Client: The target is an Immunity 63 family protein from Oscillospiraceae.

Target sequence: MMNINEVRKLIYKHGEKIGLPYDSKLYPVFSSTGNVFSDGGTIYISNNEYHYVIMERGKENKHYRSLDINDILYPLFEGITFSLASKYELKNRSEKEDPRKLLWSKQLELLGKIDPLFKERCQKEIDSILIIAPYKKCN

Starting minibinder: MNYLSYQMRVALLNYFLYDDDDENYNKDFTEDDLYKIFDEVEEFLDKDGDLSAEELAELFWEKFEEYKK

Structure prediction before any mutation:
Amino acid sequence: MMNINEVRKLIYKHGEKIGLPYDSKLYPVFSSTGNVFSDGGTIYISNNEYHYVIMERGKENKHYRSLDINDILYPLFEGITFSLASKYELKNRSEKEDPRKLLWSKQLELLGKIDPLFKERCQKEIDSILIIAPYKKCN
Amino acid sequence: MNYLSYQMRVALLNYFLYDDDDENYNKDFTEDDLYKIFDEVEEFLDKDGDLSAEELAELFWEKFEEYKK
């Protein structure tokens, strides 16, 4: 099991693969105590588990916990790559197509640079969404 | 705990509530209905958390029918 400094280094290593600078606001807080949460994401280790907590407006929104670091890394980097892909889509938007096409294409590209299994997992989620909410026709 | 991804939640909210081009769905549900559906699907995923894309979609469709008037 990794300590919090090893987890932080691993997350920065993945972030480098997609060009994320060390001072990016997209990184979570790494807490050695586990007791202080600001709004946004906090990662800590407790009771032989990795924890990833997302706080919104002073309330806990999500709490991931696992013995496997990849169960923390995936939701973390899905969120990071969604943010990056959203910015990319806004800069490159075509009103002729569903904005999800460009956004998800970029997100999958970024996740694939981090870990092919993260890309595969994200693709499965997109496939589920498209069954429910297919791409729309452009007018 | 298994959560629906952020992108899944955003995509479904936009599709059913916020997309002016989809007249079939934005009148059948409130935003509160969709949040309840998300919670119920997440509870299911905690118990049987390895669904195929089609199985997950079928679960959502069952929940949509339950909340439709």

No binder here has been made or tested; all structures and binding effects are predictions.

Do the binder changes Tyr6Lys and Met8Thr weaken binding?

Consultant: No, predicted binding looks unaffected. In the binder's first helix, position 6 gives up its contact with target Phe82, while Thr8 stays against target Ile129 and adds a hydrogen bond to Glu125. Binder Arg9 also gains a salt bridge to target Glu60, so polar gains may offset lost packing. The starting design remains the template, the best so far.

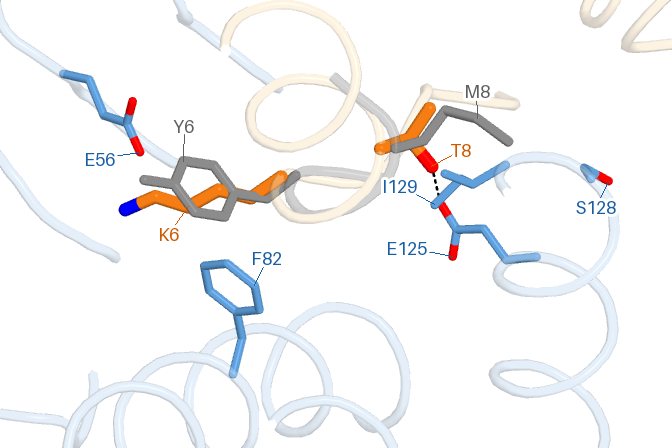
Met8Thr and Tyr6Lys near target Phe82, Glu125 and Ile129, with old side chains gray, new ones orange and target residues blue. The close-ups each come from a single predicted structure, whose polar contacts are dashed; the text goes by what most predictions agree on, which may be fewer bonds.

Client: Would Tyr3Ile with Leu12Ile bind any differently from the template?

Consultant: Yes, more weakly, the predictions suggest. In the template, loop residue Tyr3 lies against target Lys62, His63 and Tyr64 and hydrogen-bonds to the His63 backbone, while first-helix Leu12 meets target Ile132. The variant cannot be placed reliably, so neither change can be singled out.

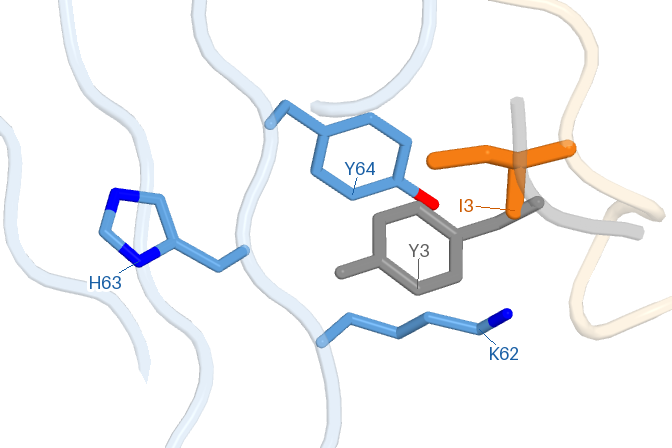
Tyr3Ile beside target Lys62, His63 and Tyr64.

Client: Can Ala57Val be regarded as beneficial?

Consultant: No, it is predicted to be detrimental. Ala57, in the binder's third helix, rests against target Ile131 and Ile132. No dependable pose emerges with valine, but a branched side chain may be too bulky where a methyl group fits.

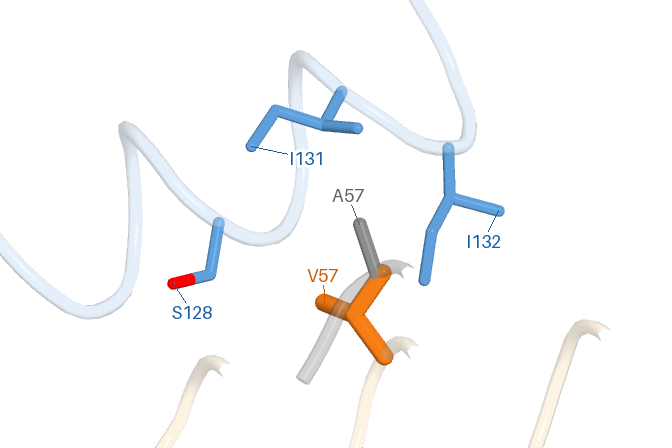
Ala57Val with target Ser128, Ile131 and Ile132.

Client: Do Tyr3Leu, Met8Ile and Tyr15Leu weaken binding?

Consultant: Yes, in the predictions they do. They replace the ring lying along target Lys62 to Tyr64, the flexible chain on target Ile129, and the first-helix ring against target Ala133 and Pro134. All the replacements are hydrophobic, so shape may matter, though the variant's placement is too uncertain to tell.

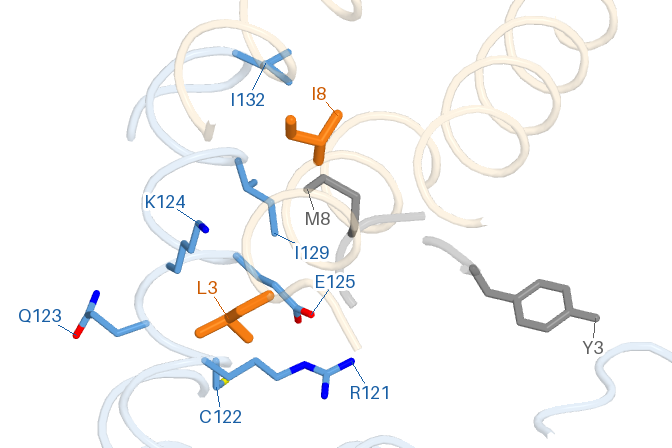
Tyr3Leu and Met8Ile, overlaid on the template's pose, with target Arg121, Glu125, Ile129 and Ile132.

Client: Would Phe60Leu make any difference to binding?

Consultant: Yes, computed binding is weaker. The binder's Phe60 reaches from the third helix to target Ile132. The smaller leucine may fill that space less well, although there is no trustworthy pose to confirm it.

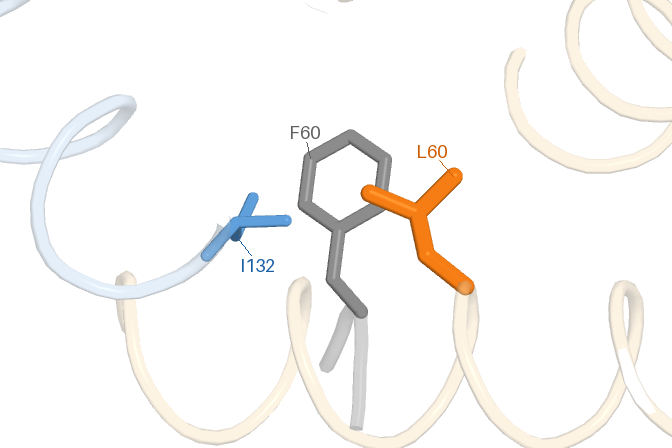
Phe60Leu next to target Ile132.

Client: Are Arg9Gln, Asp50Glu and Glu54Tyr beneficial together?

Consultant: No, they are predicted to be inconsequential. Gln9 removes a positive charge close to target Lys62, and binder Met8 gains contact with target Ser128. However, loop position 50 loses its salt bridge to target Lys124, and third-helix Tyr54 only grazes target Ile131, where glutamate packs. These effects may cancel, and the template stays.

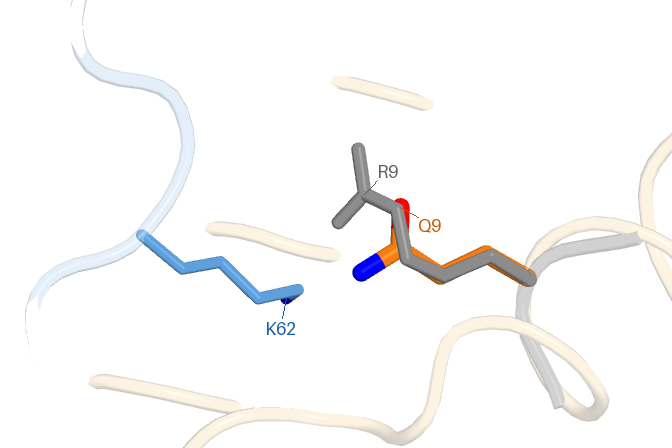
Arg9Gln near target Lys62.

Client: Do Tyr6Leu, Phe16Tyr and Ala57Gln weaken binding?

Consultant: Yes, that is the prediction, and the binder's position becomes uncertain. In the template, Tyr6 meets target Phe82, while Phe16 and Ala57 both meet target Ile132. Crowding at position 57 would agree with the valine result, but the other changes could contribute.

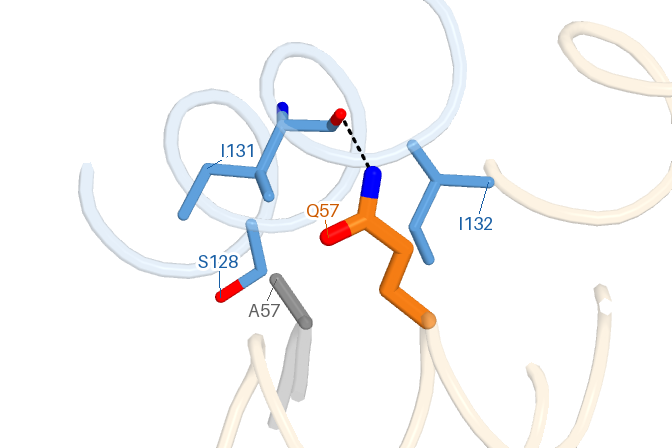
Ala57Gln with target Ser128, Ile131 and Ile132.

Client: Would Met8Phe with Ala53Ser bind any differently?

Consultant: Yes, more strongly, as modelled. Where methionine meets only target Ile129, Phe8 spreads across Ser128, Ile129 and Ile132. Third-helix Ser53 trades alanine's contact with target Asp127 for a hydrogen bond to Ser128, although binder Tyr3 leaves target Lys62 and His63. Broader hydrophobic cover, the new hydroxyl or both could explain the gain. This becomes the template.

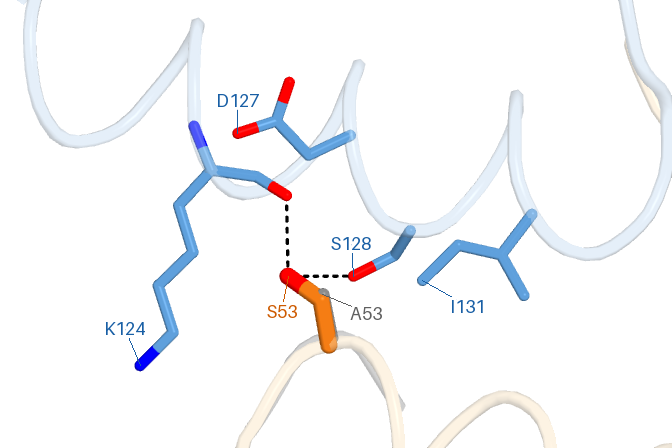
Ala53Ser among target Lys124, Asp127, Ser128 and Ile131.

Client: Can Tyr3Phe be considered helpful?

Consultant: No, its predicted effect is negligible. The ring moves from target Arg121, its partner in the current template, to Tyr64. Binder Ser5 and Gln7 gain hydrogen bonds to target Glu78, and Gln7 to target Trp104, while Phe8 leaves target Ser128. The change is not kept.

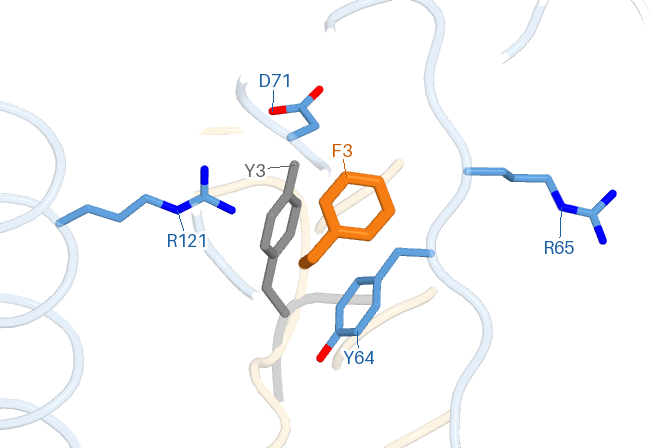
Tyr3Phe with target Tyr64, Arg65, Asp71 and Arg121.

Client: Do Gln7Gly, Phe16Tyr and Lys36Glu weaken binding?

Consultant: No, computed binding is about level, so the template stays. First-helix Gly7 exchanges glutamine's contacts with target Phe82 and Gln107 for a backbone hydrogen bond to Glu78. Tyr16 meets target Ile132 as phenylalanine does, and second-helix position 36 has no lasting target contact with either charge.

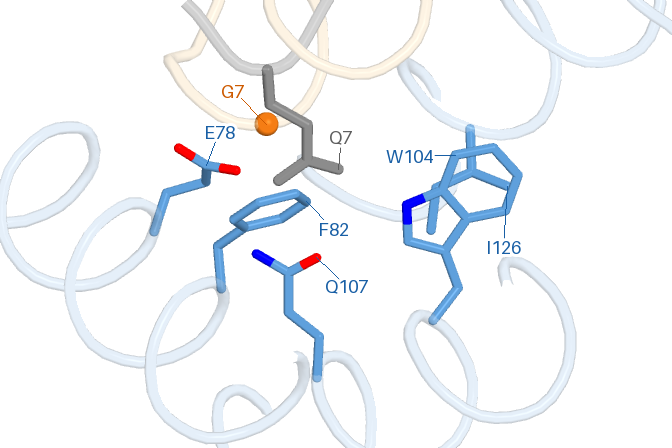
Gln7Gly near target Glu78, Phe82 and Gln107.

Client: Would Gln7Gly alone bind any differently from the template?

Consultant: Yes, it is expected to bind more strongly, and it is carried forward. Gly7 again bonds through its backbone to target Glu78, which binder Ser5 now also touches and hydrogen-bonds. Removing the side chain may let the helix's first turn settle against that carboxylate, outweighing the Phe8 packing and Ser53 hydrogen bond lost at target Ser128. By inference, Phe16Tyr, Lys36Glu or both mask this gain in the previous variant.

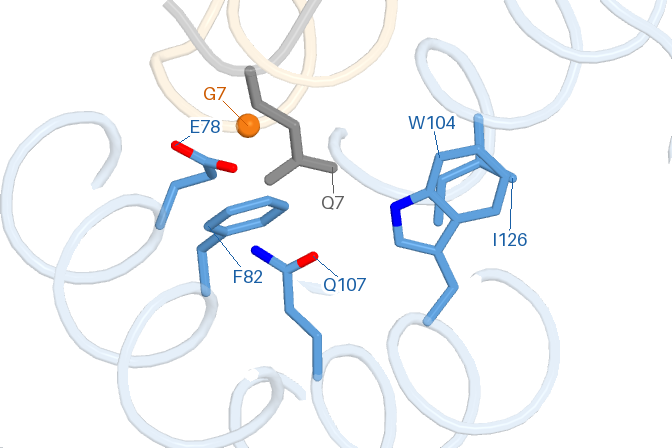
Gln7Gly with target Glu78, Phe82, Trp104 and Gln107.

Client: Can Met1Gln, Asn2Leu and Trp61Leu be regarded as beneficial?

Consultant: Yes, they are predicted to help, and all join the template. The contacts do not explain why. Gln1 and Leu2, in the opening loop, merely brush the target around Arg121, and the residues they replace do little there. Third-helix Leu61 loses tryptophan's packing against target Ile131 and Ile132, and binder Tyr3 leaves target Pro75 and Arg121.

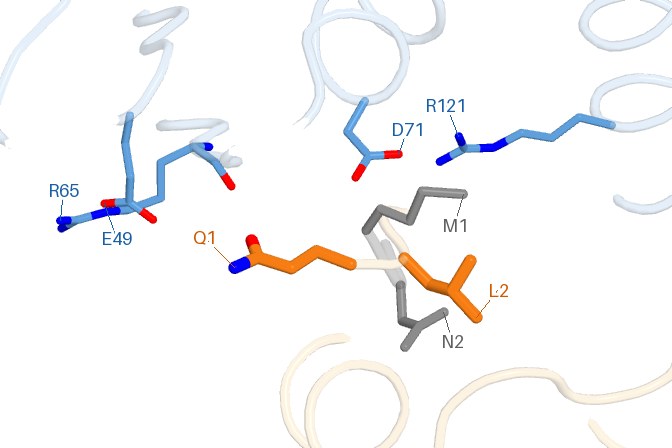
Met1Gln and Asn2Leu with target Glu49, Arg65, Asp71 and Arg121.

Client: Does Ala57Gly weaken binding?

Consultant: Yes, modelled binding falls. Alanine nestles among target Ser128, Ile131 and Ile132, which glycine hardly reaches, and glycine may also loosen the helix. Since valine fares poorly too, this site seems to suit a side chain of alanine's size.

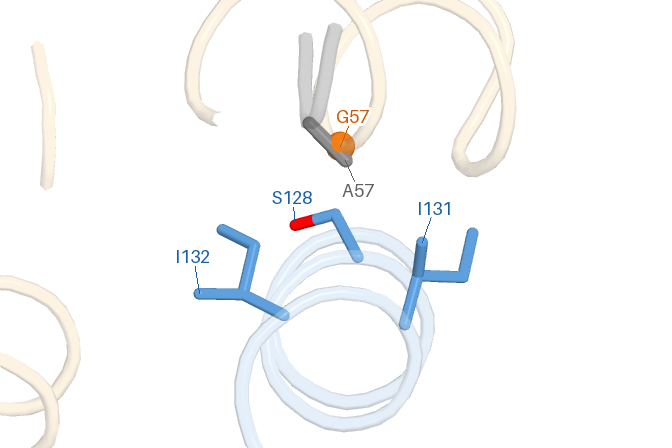
Ala57Gly beside target Ser128, Ile131 and Ile132.

Client: Would Tyr6Asn, Ser53Asn and Phe60Trp alter binding?

Consultant: Yes, it is predicted to be far weaker. In the template, Tyr6 engages target Glu78 and Phe82, Ser53 fits against target Asp127 and Ser128 while bonding to the Lys124 backbone, and Phe60 meets target Ile132. Larger residues at 53 and 60 might push the helices apart, but without a credible pose or separate variants the cause stays open.

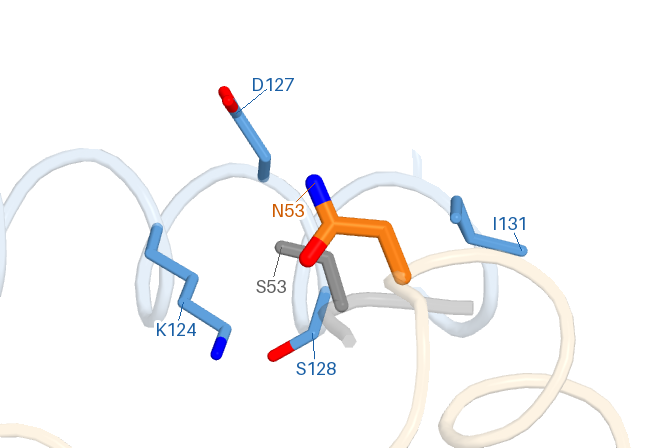
Ser53Asn among target Lys124, Asp127, Ser128 and Ile131.

Client: Are Phe29Ile and Glu58Gln beneficial for engaging the target?

Consultant: Yes, the predictions favor them, and both enter the template. Neither loop position 29 nor third-helix position 58 holds a target contact before or after. Binder Leu61 now reaches target Ile132, while Ser5 loses its hydrogen bond to target Glu78. The effect is presumably indirect, perhaps through the binder's own packing.

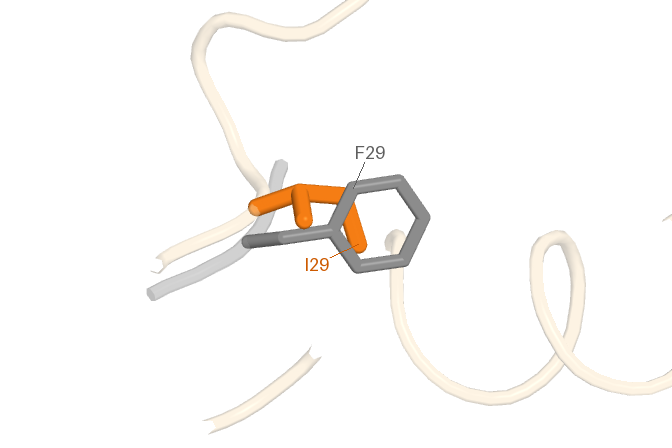
Phe29Ile, with no target residue close enough to be drawn.

Client: Do Glu42Asp and Ser52Asp weaken binding?

Consultant: No, predicted binding looks unchanged. The shorter Asp42, in the second helix, keeps the salt bridge to target Lys62, and binder Asp39 joins in. Loop position 52 only skims target Lys124 either way. Either acid seems to serve at 42, and neither change is kept.

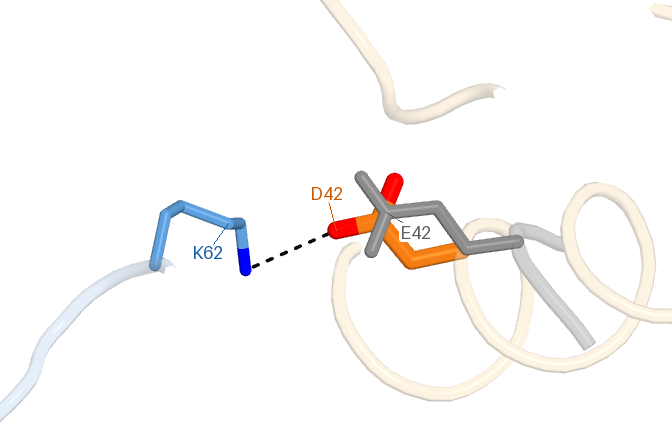
Glu42Asp near target Lys62.

Client: Would Tyr6His with Glu23Ala bind any differently?

Consultant: No, essentially the same, as computed, so the template stands. Histidine supplies another ring against target Phe82, and the hydrogen bond to target Glu78 persists, coming as it does from the backbone. Loop position 23 has no regular target partner in either form.

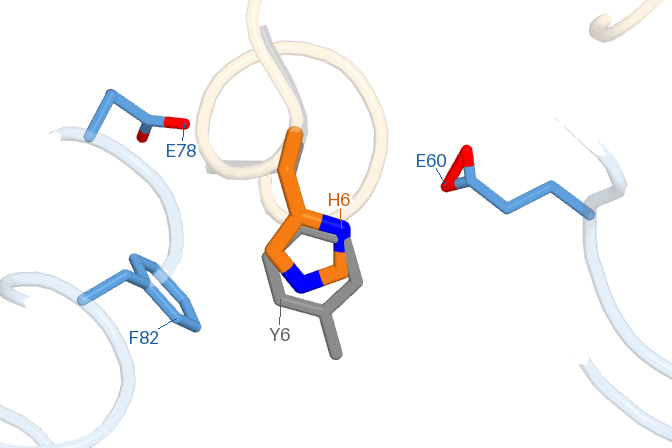
Tyr6His with target Glu60, Glu78 and Phe82.

Client: Can Gln1Met, Asp22Val and Glu42Asp be called beneficial?

Consultant: No, they are inconsequential in the predictions and are not adopted. Position 1 shifts its glancing contact from target Glu125 to Arg65, and loop residue Val22 just reaches target Lys136. Asp42 again preserves the salt bridge to target Lys62, which binder Tyr3 now also touches.

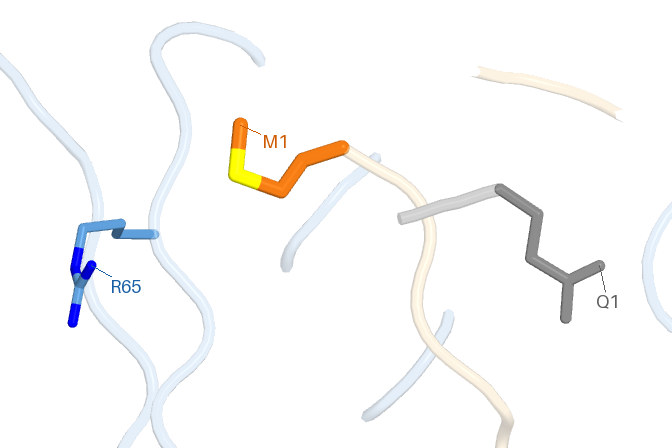
Gln1Met near target Arg65, with the old binder overlaid on the new pose.

Client: Do Val10Met and Lys27Pro weaken binding?

Consultant: No, expected binding is much the same, and the template stays. Valine and methionine both offer target Phe82 a hydrophobic surface from the first helix, while loop position 27 makes no persistent target contact as lysine or proline.

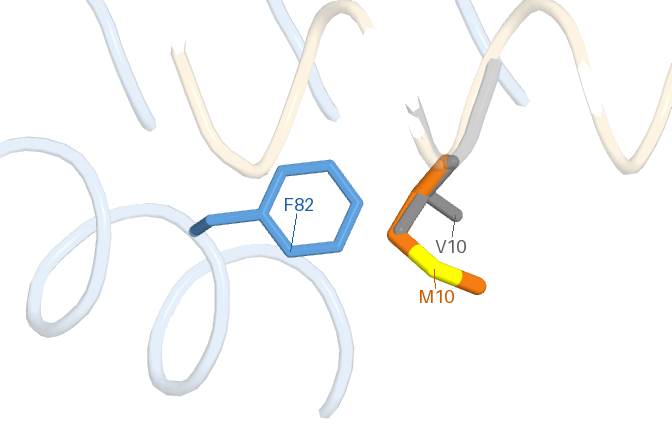
Val10Met beside target Phe82.

Client: Which design is best overall?

Consultant: The one carrying Met1Gln, Asn2Leu, Gln7Gly, Met8Phe, Phe29Ile, Ala53Ser, Glu58Gln and Trp61Leu. It is predicted to bind far better than the starting design, with a confidently modelled interface.

Its sequence: QLYLSYGFRVALLNYFLYDDDDENYNKDITEDDLYKIFDEVEEFLDKDGDLSSEELAQLFLEKFEEYKK

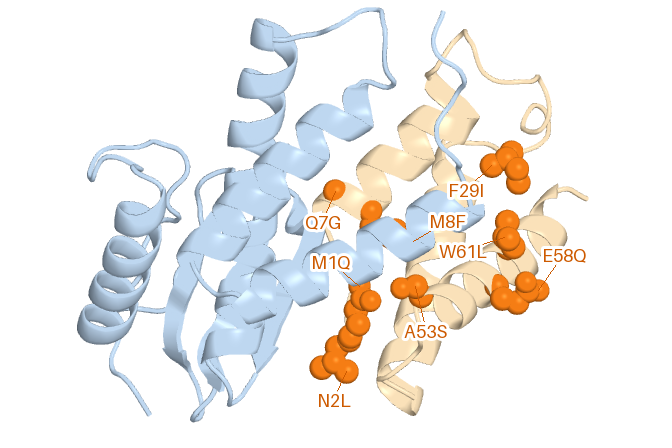
The whole final complex, with the target pale blue, the binder pale orange and side chains that differ from the start as orange spheres.

Client: What does this target want from a binder?

Consultant: The predictions favor hydrophobic cover for the target helix bearing Ile129, Ile131 and Ile132. Binder Phe8 and Ala11 meet Ile129, while binder Leu12, Phe16, Ala57, Phe60 and Leu61 gather around Ile132. Single changes support alanine at 57 and phenylalanine at 60; Phe8 and the small, polar Ser53 are supported only as a pair.

They also favor glycine at binder position 7, where the backbone of residues 6 and 7 bonds to target Glu78. Target Phe82 accepts tyrosine or histidine at 6 and valine or methionine at 10. Around this core, binder Asp19, Glu42 and Asp50 pair with target Lys136, Lys62 and Lys124 respectively, though no variant isolates their worth.

The changes to avoid are enlarging or removing the side chain at 57 and putting leucine at 60. Aliphatic residues at 3 and extra bulk at 53 or 60 are also suspect, but that evidence comes only from combined changes.